# A nanobody against the helical face of a DUF493 protein

The surface in question was largely helical. Two helices and their adjoining loops, with a little of the helix near the N-terminus, presented a mixture of aliphatic and charged side chains. It belonged to a DUF493 domain-containing protein from Bradymonadales, and the binder was a nanobody (VHH) of 113 residues.

Target sequence: MTERSSLLDKLKAVHEFPGSYVFKVIGTNSPEFISRVVQAAVIVLGEPSEISISTRESSGGKHLSVTLTVEVHEAEAVLDIYELLRVVEGVRFLL

Starting nanobody: QVQLQESGGGLVQAGGSLRLSCAASGNISGVRLLGWYRQAPGKEREFVAAILKSGRSLYADSVKGRFTISRDNAKNTVYLQMNSLKPEDTAVYYCASTGRRYWGQGTQVTVSS

Computed backbone of the complex, before any changes:
């Protein structure tokens, strides 16, 4: 059994697909960071109208917490989005 | 379970072009995301580009507009077209799969000024 396969089983056990999934990303407080986070999801999903964003400043304005809510049709898409978020410039923490 | 083999590296003058290839084999049915990373001497390995089976792609800011990643799903091969090369692009380029669990051996790209 692969680690990815095990993660997919766990996701399917807790979440319904299709359904709403929430990503929380902490990183650089800049509009470019927000754009890069959204782009990672758009690349996987291909449908920008299915994305909801909210942001909150942290660390006295040094960092930004981005909450990205997306409609996801399969568990594999969640893992793909996490993999892309890990390579987004400016990401400090993924929840 | 997955083998990745890079090719196409070499020596090129600044402003020139190279095309890297990454052939994937083995149990590849679960490989949805393939990507390129690079490592210059004395530096950490950094992300270059990634591509999904759908063909949608993501690029590092430093290569956007100069590099193009593409994929031939029938051949299980990913390509990195590198144009307008700069000495700063000199590195060993690695192909990697989902979760960065599988890596190729790397191919050297050297850009002379």
């Amino acid at each position: 059994m692969t680690e990815r396969s095990s993660l997919l089983d766990k996701l399917k056990a807790v979440h319904e697909f299709p359904g709403s999934y929430v990503f929380k990303v902490i990183g650089t407080n800049s509009p470019e960071f927000i754009s890069r986070v959204v782009q990672a999801a758009v690349i996987v999903l291909g449908e920008p109208s299915e994305i909801s964003i909210s942001t909150r400043e942290s660390s006295g304005g040094k960092h930004l917490s981005v909450t990205l809510t997306v409609e996801v049709h399969e568990a594999e898409a969640v893992l793909d989005i996490y993999e892309l978020l890990r390579v987004v410039e400016g990401v400090r923490f993924l929840l | 379970q997955v083998q990745l083999q890079e090719s196409g590296g070499g020596l090129v003058q600044a402003g020139g072009s190279l095309r890297l290839s990454c052939a994937a084999s083995g149990n590849i049915s679960g490989v949805r995301l393939l990507g390129w990373y690079r490592q210059a001497p004395g530096k950490e390995r950094e992300f270059v580009a990634a591509i999904l089976k759908s063909g949608r792609s993501l690029y590092a800011d430093s290569v956007k507009g100069r590099f193009t990643i593409s994929r031939d799903n029938a051949k299980n091969t990913v390509y990195l077209q590198m144009n307008s090369l700069k000495p700063e692009d000199t590195a060993v380029y690695y192909c990697a799969s989902t979760g960065r669990r599988y890596w190729g051996q790397g191919t050297q790209v050297t850009v002379s000024s």

All structures and binding outcomes here were computed from predicted interfaces, and none was measured. Residues are numbered sequentially along each chain, without an antibody numbering scheme. Every change was made in the nanobody, and each variant was built on and compared with the reference, the best design up to that point. The first reference was the starting nanobody, which could not be placed reliably on the target.

## 1. L33V and R100G

In the modelled complex, the variant with L33V and R100G bound less favorably than the reference. It shortened an aliphatic side chain in CDR1 and removed a positive charge from CDR3. Neither design had a trustworthy placement, so contacts could not explain the difference, and the starting sequence stayed.

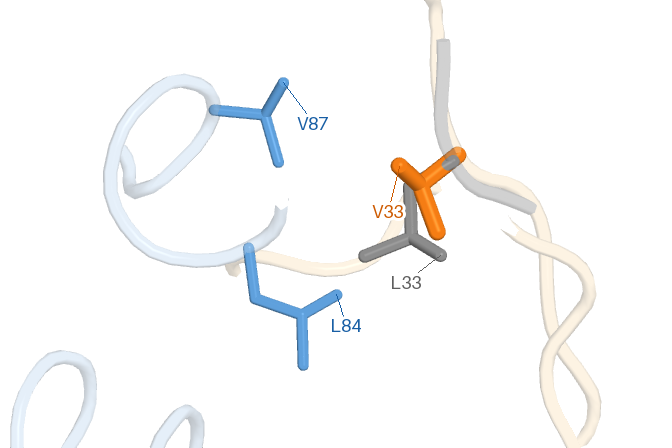
L33V near target L84 and V87, with the old binder laid onto the new pose; in the close-ups, old side chains are gray, new ones orange and target residues blue. Only one of the repeated predictions is pictured each time, with dashes for its possible hydrogen bonds; some don't hold up in repeat predictions, and the text doesn't count them.

## 2. R56N and G99I

With R56N and G99I, the predicted grip was looser than before. A CDR2 arginine became a neutral amide, and a flexible CDR3 glycine became a branched hydrophobic residue. The binding mode remained unresolved, leaving no contacts to interpret, and both changes were dropped.

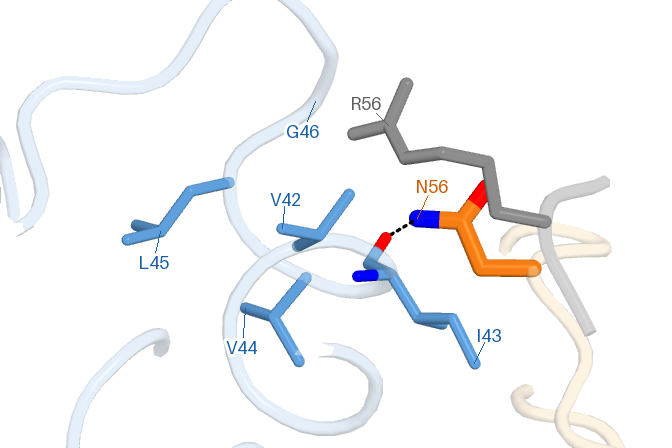
R56N with target residues V42 through G46.

## 3. L33V, L52G and R56A

Together, L33V, L52G and R56A gave a large predicted improvement, and the variant became the reference. The nanobody now had a defined position. In CDR1, V33 lay against target I43 and V44, while in CDR2, A56 rested on I43 and G52 grazed it.

All three changes removed bulk, which plausibly let the loops approach this hydrophobic stretch of helix. L33V had not sufficed alongside R100G, which pointed toward CDR2, but no change was isolated.

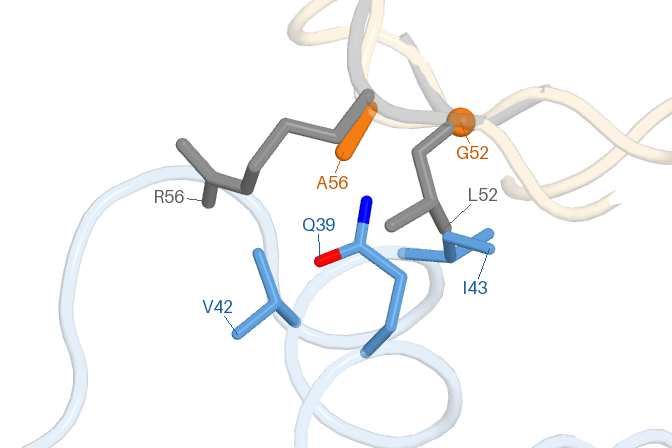
R56A and L52G beside target Q39, V42 and I43, with the old binder laid onto the new pose.

## 4. T98S

T98S helped predicted binding and was carried forward. This CDR3 residue sat against target D80 both as threonine and as serine. The change kept the hydroxyl and removed a methyl group, perhaps easing the fit beside the carboxylate, although the contacts showed no difference that would account for the gain.

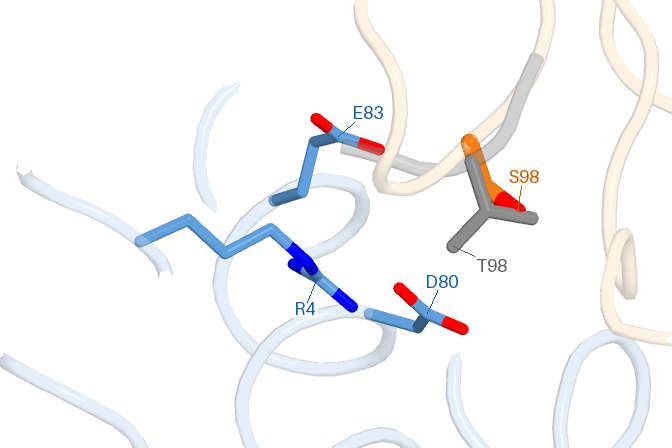
T98S with target R4, D80 and E83.

## 5. S54K, S57R and S98I

Upon S54K, S57R and S98I, the complex was predicted to form less readily, and the reference stood. In CDR2, K54 pressed closer to target G46 than serine had, and R57 kept the backbone hydrogen bond to Q39. I98 spread from D80 onto E83 and L84. Elsewhere, nanobody L58 met target I43, and nanobody D61 gained a backbone hydrogen bond with E89.

The extra contact brought no benefit. Covering two carboxylates with isoleucine, which cannot replace their bonds to water, may have been costly, though the CDR2 changes could also have contributed.

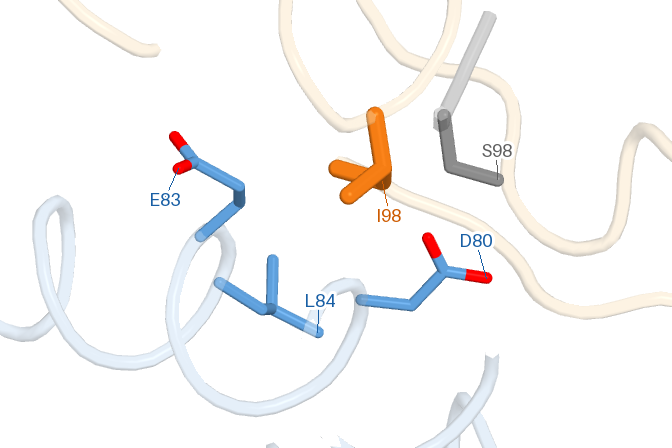
S98I with target D80, E83 and L84.

## 6. R32E, G52R and K53S

The calculations suggested far poorer binding for R32E, G52R and K53S, and none was kept. In the reference, R32 of CDR1 lay along target V44, E76 and A77 and formed salt bridges with E74 and D80, while G52 and K53 only brushed I43. The variant had no dependable placement.

Glutamate would have faced those acids with a like charge, and arginine at 52 restored bulk next to the helix. Either could have been enough.

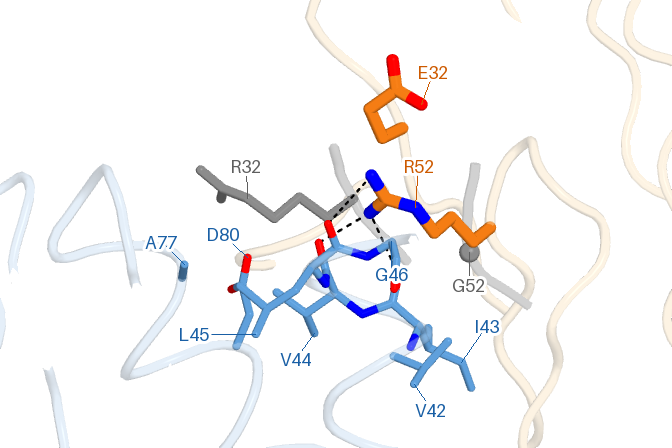
G52R and R32E with target V42 through G46, A77 and D80.

## 7. G52L and S57A

In the model, the variant carrying G52L and S57A bound far less favorably and was set aside. The reference's light touch from G52 to target I43 and its backbone hydrogen bond from S57 to Q39 gave way to an uncertain binding mode. Alanine can make the same backbone bonds as serine, so the return of the original leucine at 52 was the likelier cause.

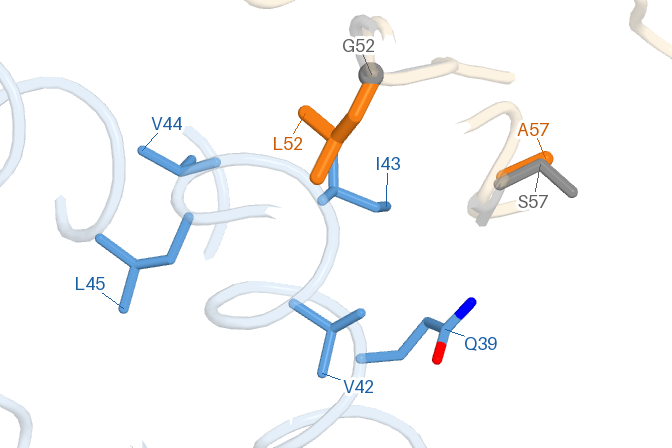
G52L and S57A near target Q39 and V42 through L45, with the variant laid onto the earlier design's pose.

## 8. V33I, S57Q and G99N

V33I, S57Q and G99N left the predicted grip much looser, so the reference was unchanged. I33 kept target I43 and V44 and also reached D80 and L84, and Q57 retained the backbone bond to Q39. G99 had skimmed R4, D80 and E83, whereas N99 skimmed only R4 and E83. Nanobody L58 gained contact with I43, and D61 added a salt bridge with target R36 and a backbone bond with E89.

These mostly added contacts did not explain the loss. One possibility was that CDR3 needed a backbone conformation at 99 that suited glycine best.

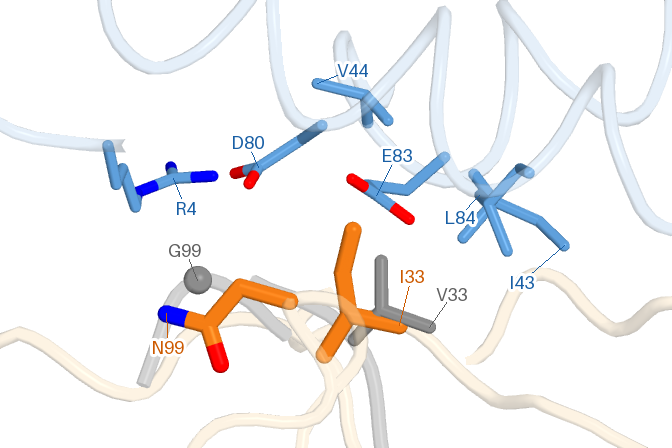
V33I and G99N with target R4, I43, V44, D80, E83 and L84.

## 9. L34M and R100G

The pair L34M and R100G was a predicted improvement and became the new reference. Position 34 in CDR1 made no consistent target contact with either side chain. R100 had made none either, but G100 lightly touched target R4 and E83. Nanobody R32 also came near the like charge of R4, evidently at a tolerable cost.

Glycine may have let CDR3 settle closer, or methionine may have adjusted the nanobody's internal packing. R100G had also appeared in the unsuccessful first variant, so its value may have depended on its surroundings.

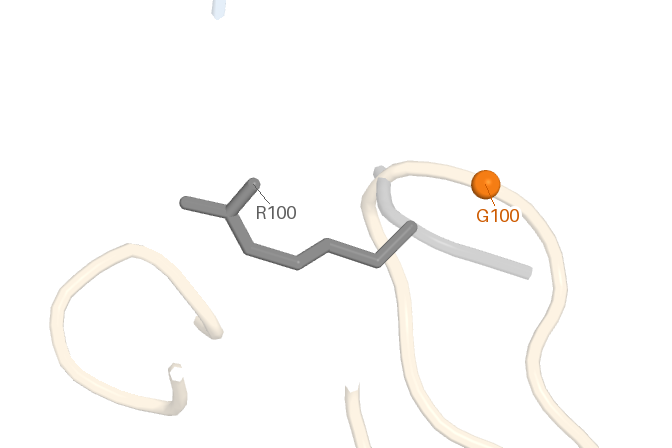
R100G, with no target residue close enough to be drawn.

## 10. G52T and R101L

G52T with R101L hurt predicted binding badly, and both were discarded. G52 had grazed target I43, and R101 in CDR3 had grazed E83, but the variant could not be positioned with confidence. Leucine removed a positive charge near an acid, while threonine put a branched side chain close to the helix. The latter fitted the earlier losses involving position 52.

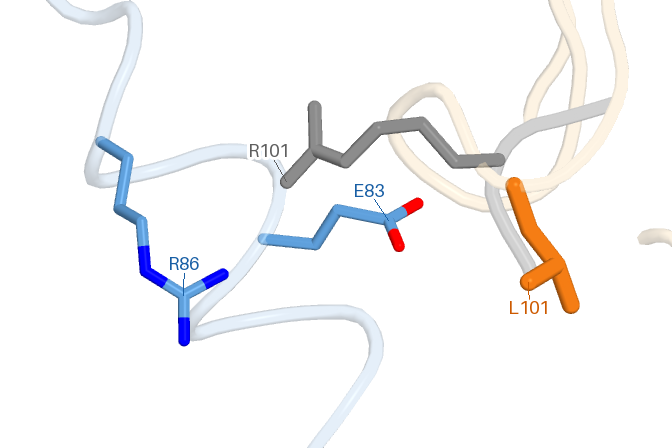
R101L near target E83 and R86, with the variant laid onto the earlier design's pose.

## 11. L58W and G99I

With L58W and G99I, the modelled complex formed far less readily, and the reference held. L58 in CDR2 had rested against target R36 and L84, bridging the two helices, and G99 had skimmed R4, D80 and E83. No reliable arrangement survived. Tryptophan may have been too large for the leucine's place, or isoleucine may have distorted CDR3.

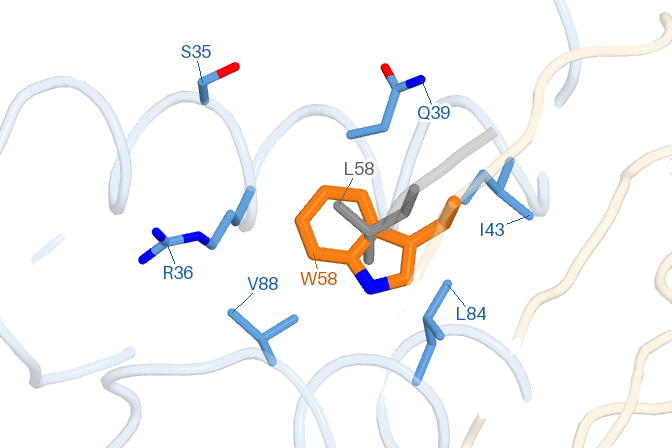
L58W with target S35, R36, Q39, I43, L84 and V88.

## 12. A50S, G52N and G100L

The prediction for A50S, G52N and G100L was much poorer binding, and they went no further. All three original residues had made only glancing contacts: A50 of CDR2 with target I43 and L84, G52 with I43, and G100 with R4 and E83. The variant lost its defined position.

It put polar groups beside a hydrophobic patch and a leucine beside charged residues, enlarging all three sites. A light contact from a small residue did not necessarily mean there was room to spare.

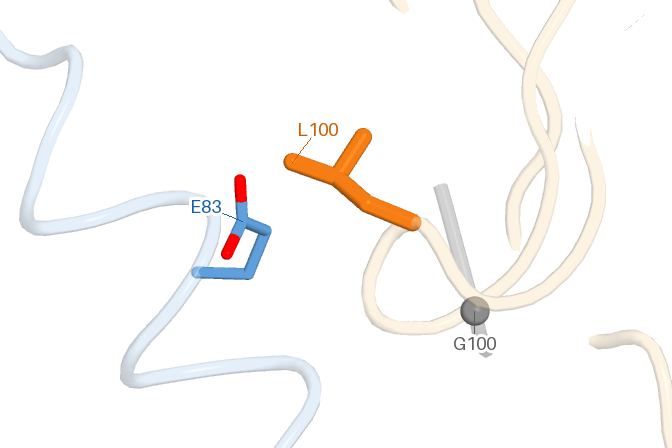
G100L beside target E83.

## 13. V33W and R101P

In the computed complex, the V33W and R101P variant bound more favorably, and it became the reference. Where valine had lain on target I43 and V44, W33 lay on E83 and L84, with hydrogen bonds to E83 and the backbone of D80. P101 sat more fully against E83 than arginine had. Nanobody R32 and S98 gained packing against D80, and G99 gained a backbone hydrogen bond to R4.

Tryptophan offers a broad nonpolar face and an NH donor, a good match for a leucine flanked by acids. Proline may have stiffened CDR3 in a useful shape. The gain belonged to the pair.

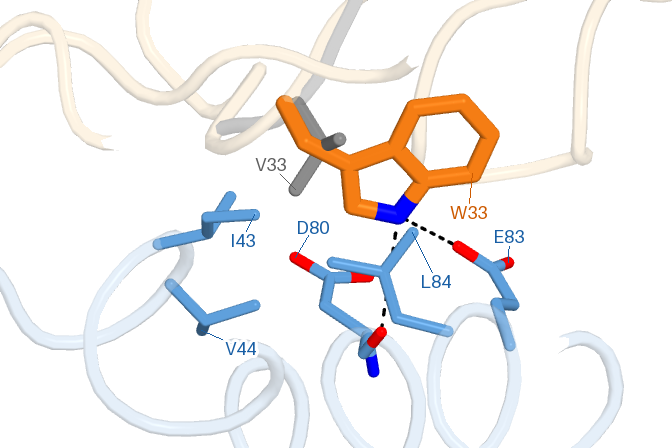
V33W with target I43, V44, D80, E83 and L84.

## 14. S98R

S98R made the predicted grip much looser and was rejected. Serine had fitted against target D80, whereas arginine lay on E83 without forming a salt bridge. Nanobody W33 lost its hydrogen bond to E83 and picked up contacts with I43 and D80, while R32 lost its packing on D80 and moved away from R4.

The long side chain apparently disturbed its neighbors despite its complementary charge. With the threonine and isoleucine results, this suggested that small size mattered most at 98.

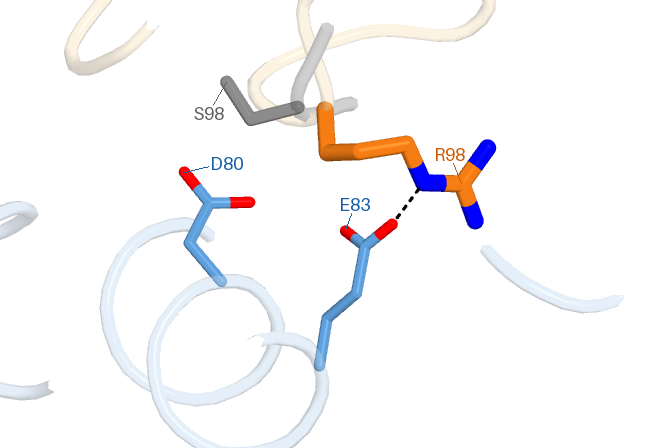
S98R with target D80 and E83.

## 15. S57G

S57G left predicted binding about level, and the reference kept its serine. The backbone hydrogen bond from position 57 to target Q39 persisted, and neighboring L58 gained a contact with Q39. A bond made through the main chain would have little need of the serine hydroxyl.

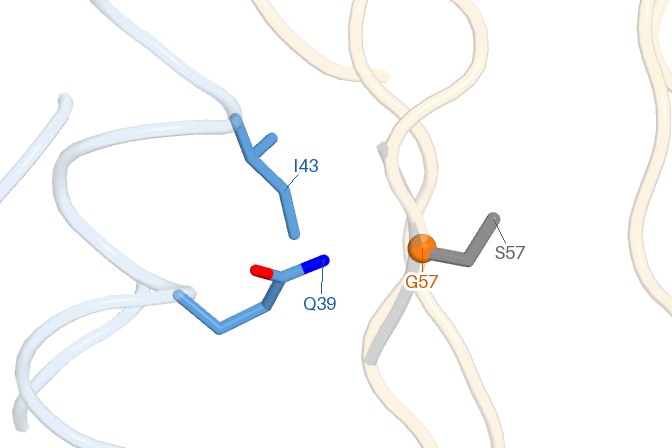
S57G with target Q39 and I43.

## 16. R32L, I51L and G99L

R32L, I51L and G99L hurt predicted binding severely and were not retained. In the reference, R32 formed salt bridges with target E74 and D80, I51 of CDR2 brushed I43, and G99 made backbone hydrogen bonds to R4 and E83. The variant had no credible placement.

Leucine could not supply the salt bridges at 32 and may have crowded the backbone at 99. Both seemed likelier causes than the conservative swap at 51.

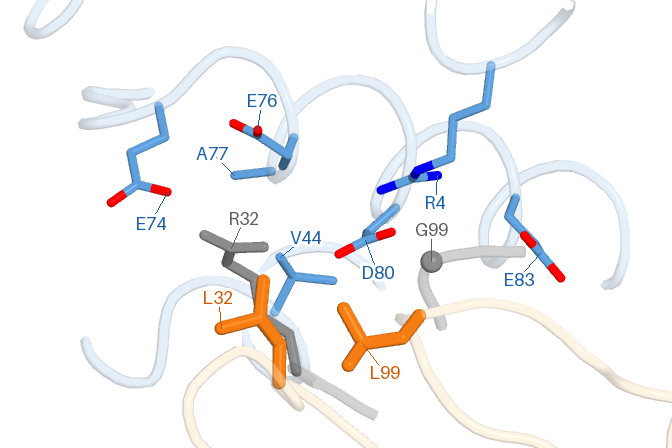
R32L and G99L with target R4, V44, E74, E76, A77, D80 and E83.

## 17. S57W

After S57W, the complex was predicted to form about as readily, and the reference remained. W57 kept the backbone bond to target Q39, and nanobody G100 gained one to E83. Since both glycine and tryptophan were tolerated, the side chain at 57 probably pointed away from the interface.

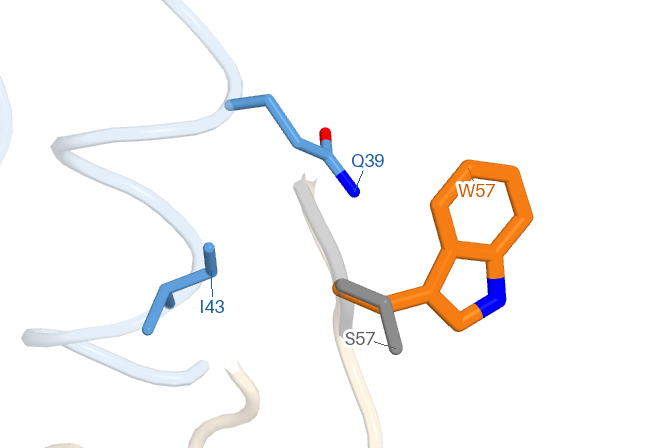
S57W with target Q39 and I43.

## 18. W33V and P101E

Modelling suggested poorer binding with W33V and P101E, so tryptophan and proline stayed. V33 returned to target I43 and V44, giving up the hydrogen bonds to D80 and E83. E101 left E83 and only grazed R4. Nanobody R32 lost its packing on D80 and G99 its bond to R4, although G100 gained a backbone bond to E83.

This undid much of the network seen in variant 13. Because a negative charge also arrived near E83, the loss could not be assigned to removing tryptophan alone.

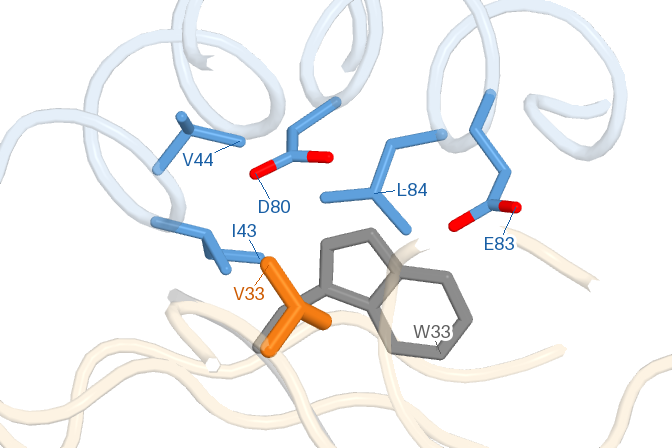
W33V with target I43, V44, D80, E83 and L84.

## 19. G30E

In the model, the G30E variant bound about as favorably as the reference and was not adopted. This CDR1 position only brushed target D80 with either residue. It was probably peripheral enough for the new carboxylate to stay in solvent and avoid repulsion.

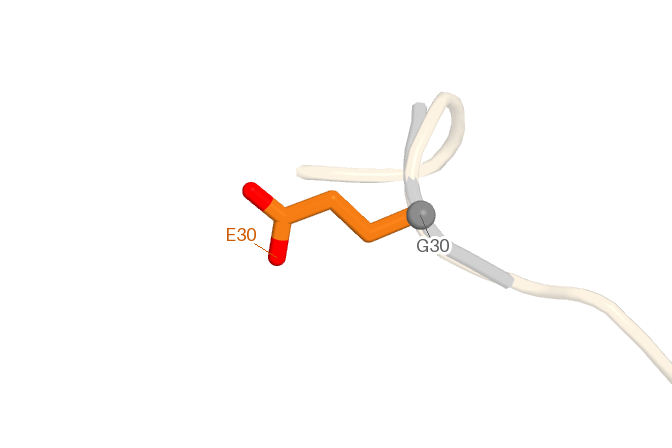
G30E, with no target residue close enough to be drawn.

## The best design and what the target favored

The best design was variant 13, which differed from the start by L33W, L34M, L52G, R56A, T98S, R100G and R101P. It had a confidently modelled interface and far better predicted binding than the starting nanobody.

Final nanobody: QVQLQESGGGLVQAGGSLRLSCAASGNISGVRWMGWYRQAPGKEREFVAAIGKSGASLYADSVKGRFTISRDNAKNTVYLQMNSLKPEDTAVYYCASSGGPYWGQGTQVTVSS

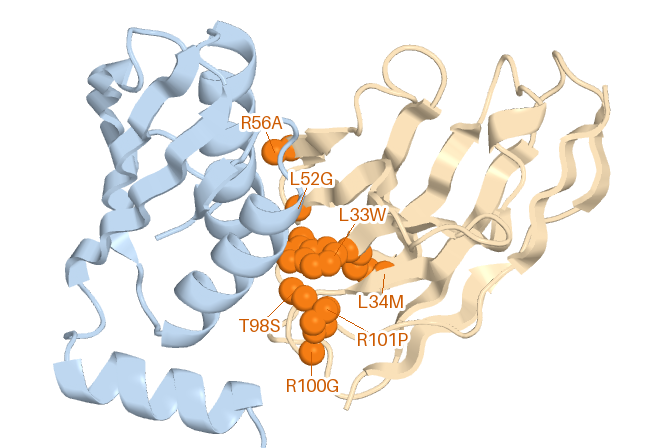
The whole final complex, with the target pale blue, the binder pale orange and the side chains that differ from the start as orange spheres.

Along the target's acidic stretch, the predictions favored arginine at nanobody position 32, bridging to E74 and D80, and tryptophan at 33, covering L84 while hydrogen bonding to D80 and E83. CDR3 did best when compact, with serine at 98, glycines at 99 and 100, and proline at 101, leaving the backbone of G99 to engage target R4 and E83.

Over target V42 and I43, the predictions favored small CDR2 residues, glycine at 52 and alanine at 56. Position 57 bound Q39 through its backbone and accepted very different side chains, while L58 rested on R36. The framework completed the interface, with Y37 and F47 against target V87 and D61 engaging R36 and E89, though none of those three was varied.

The clearest thing to avoid was a large side chain at 98, even one of complementary charge. Every variant that replaced R32, G52 or G99 also had poorer predicted binding, although always in company with other changes. Overall, the models favored a close approach by small residues around a few well-matched large ones, and added contacts alone did not ensure a better design.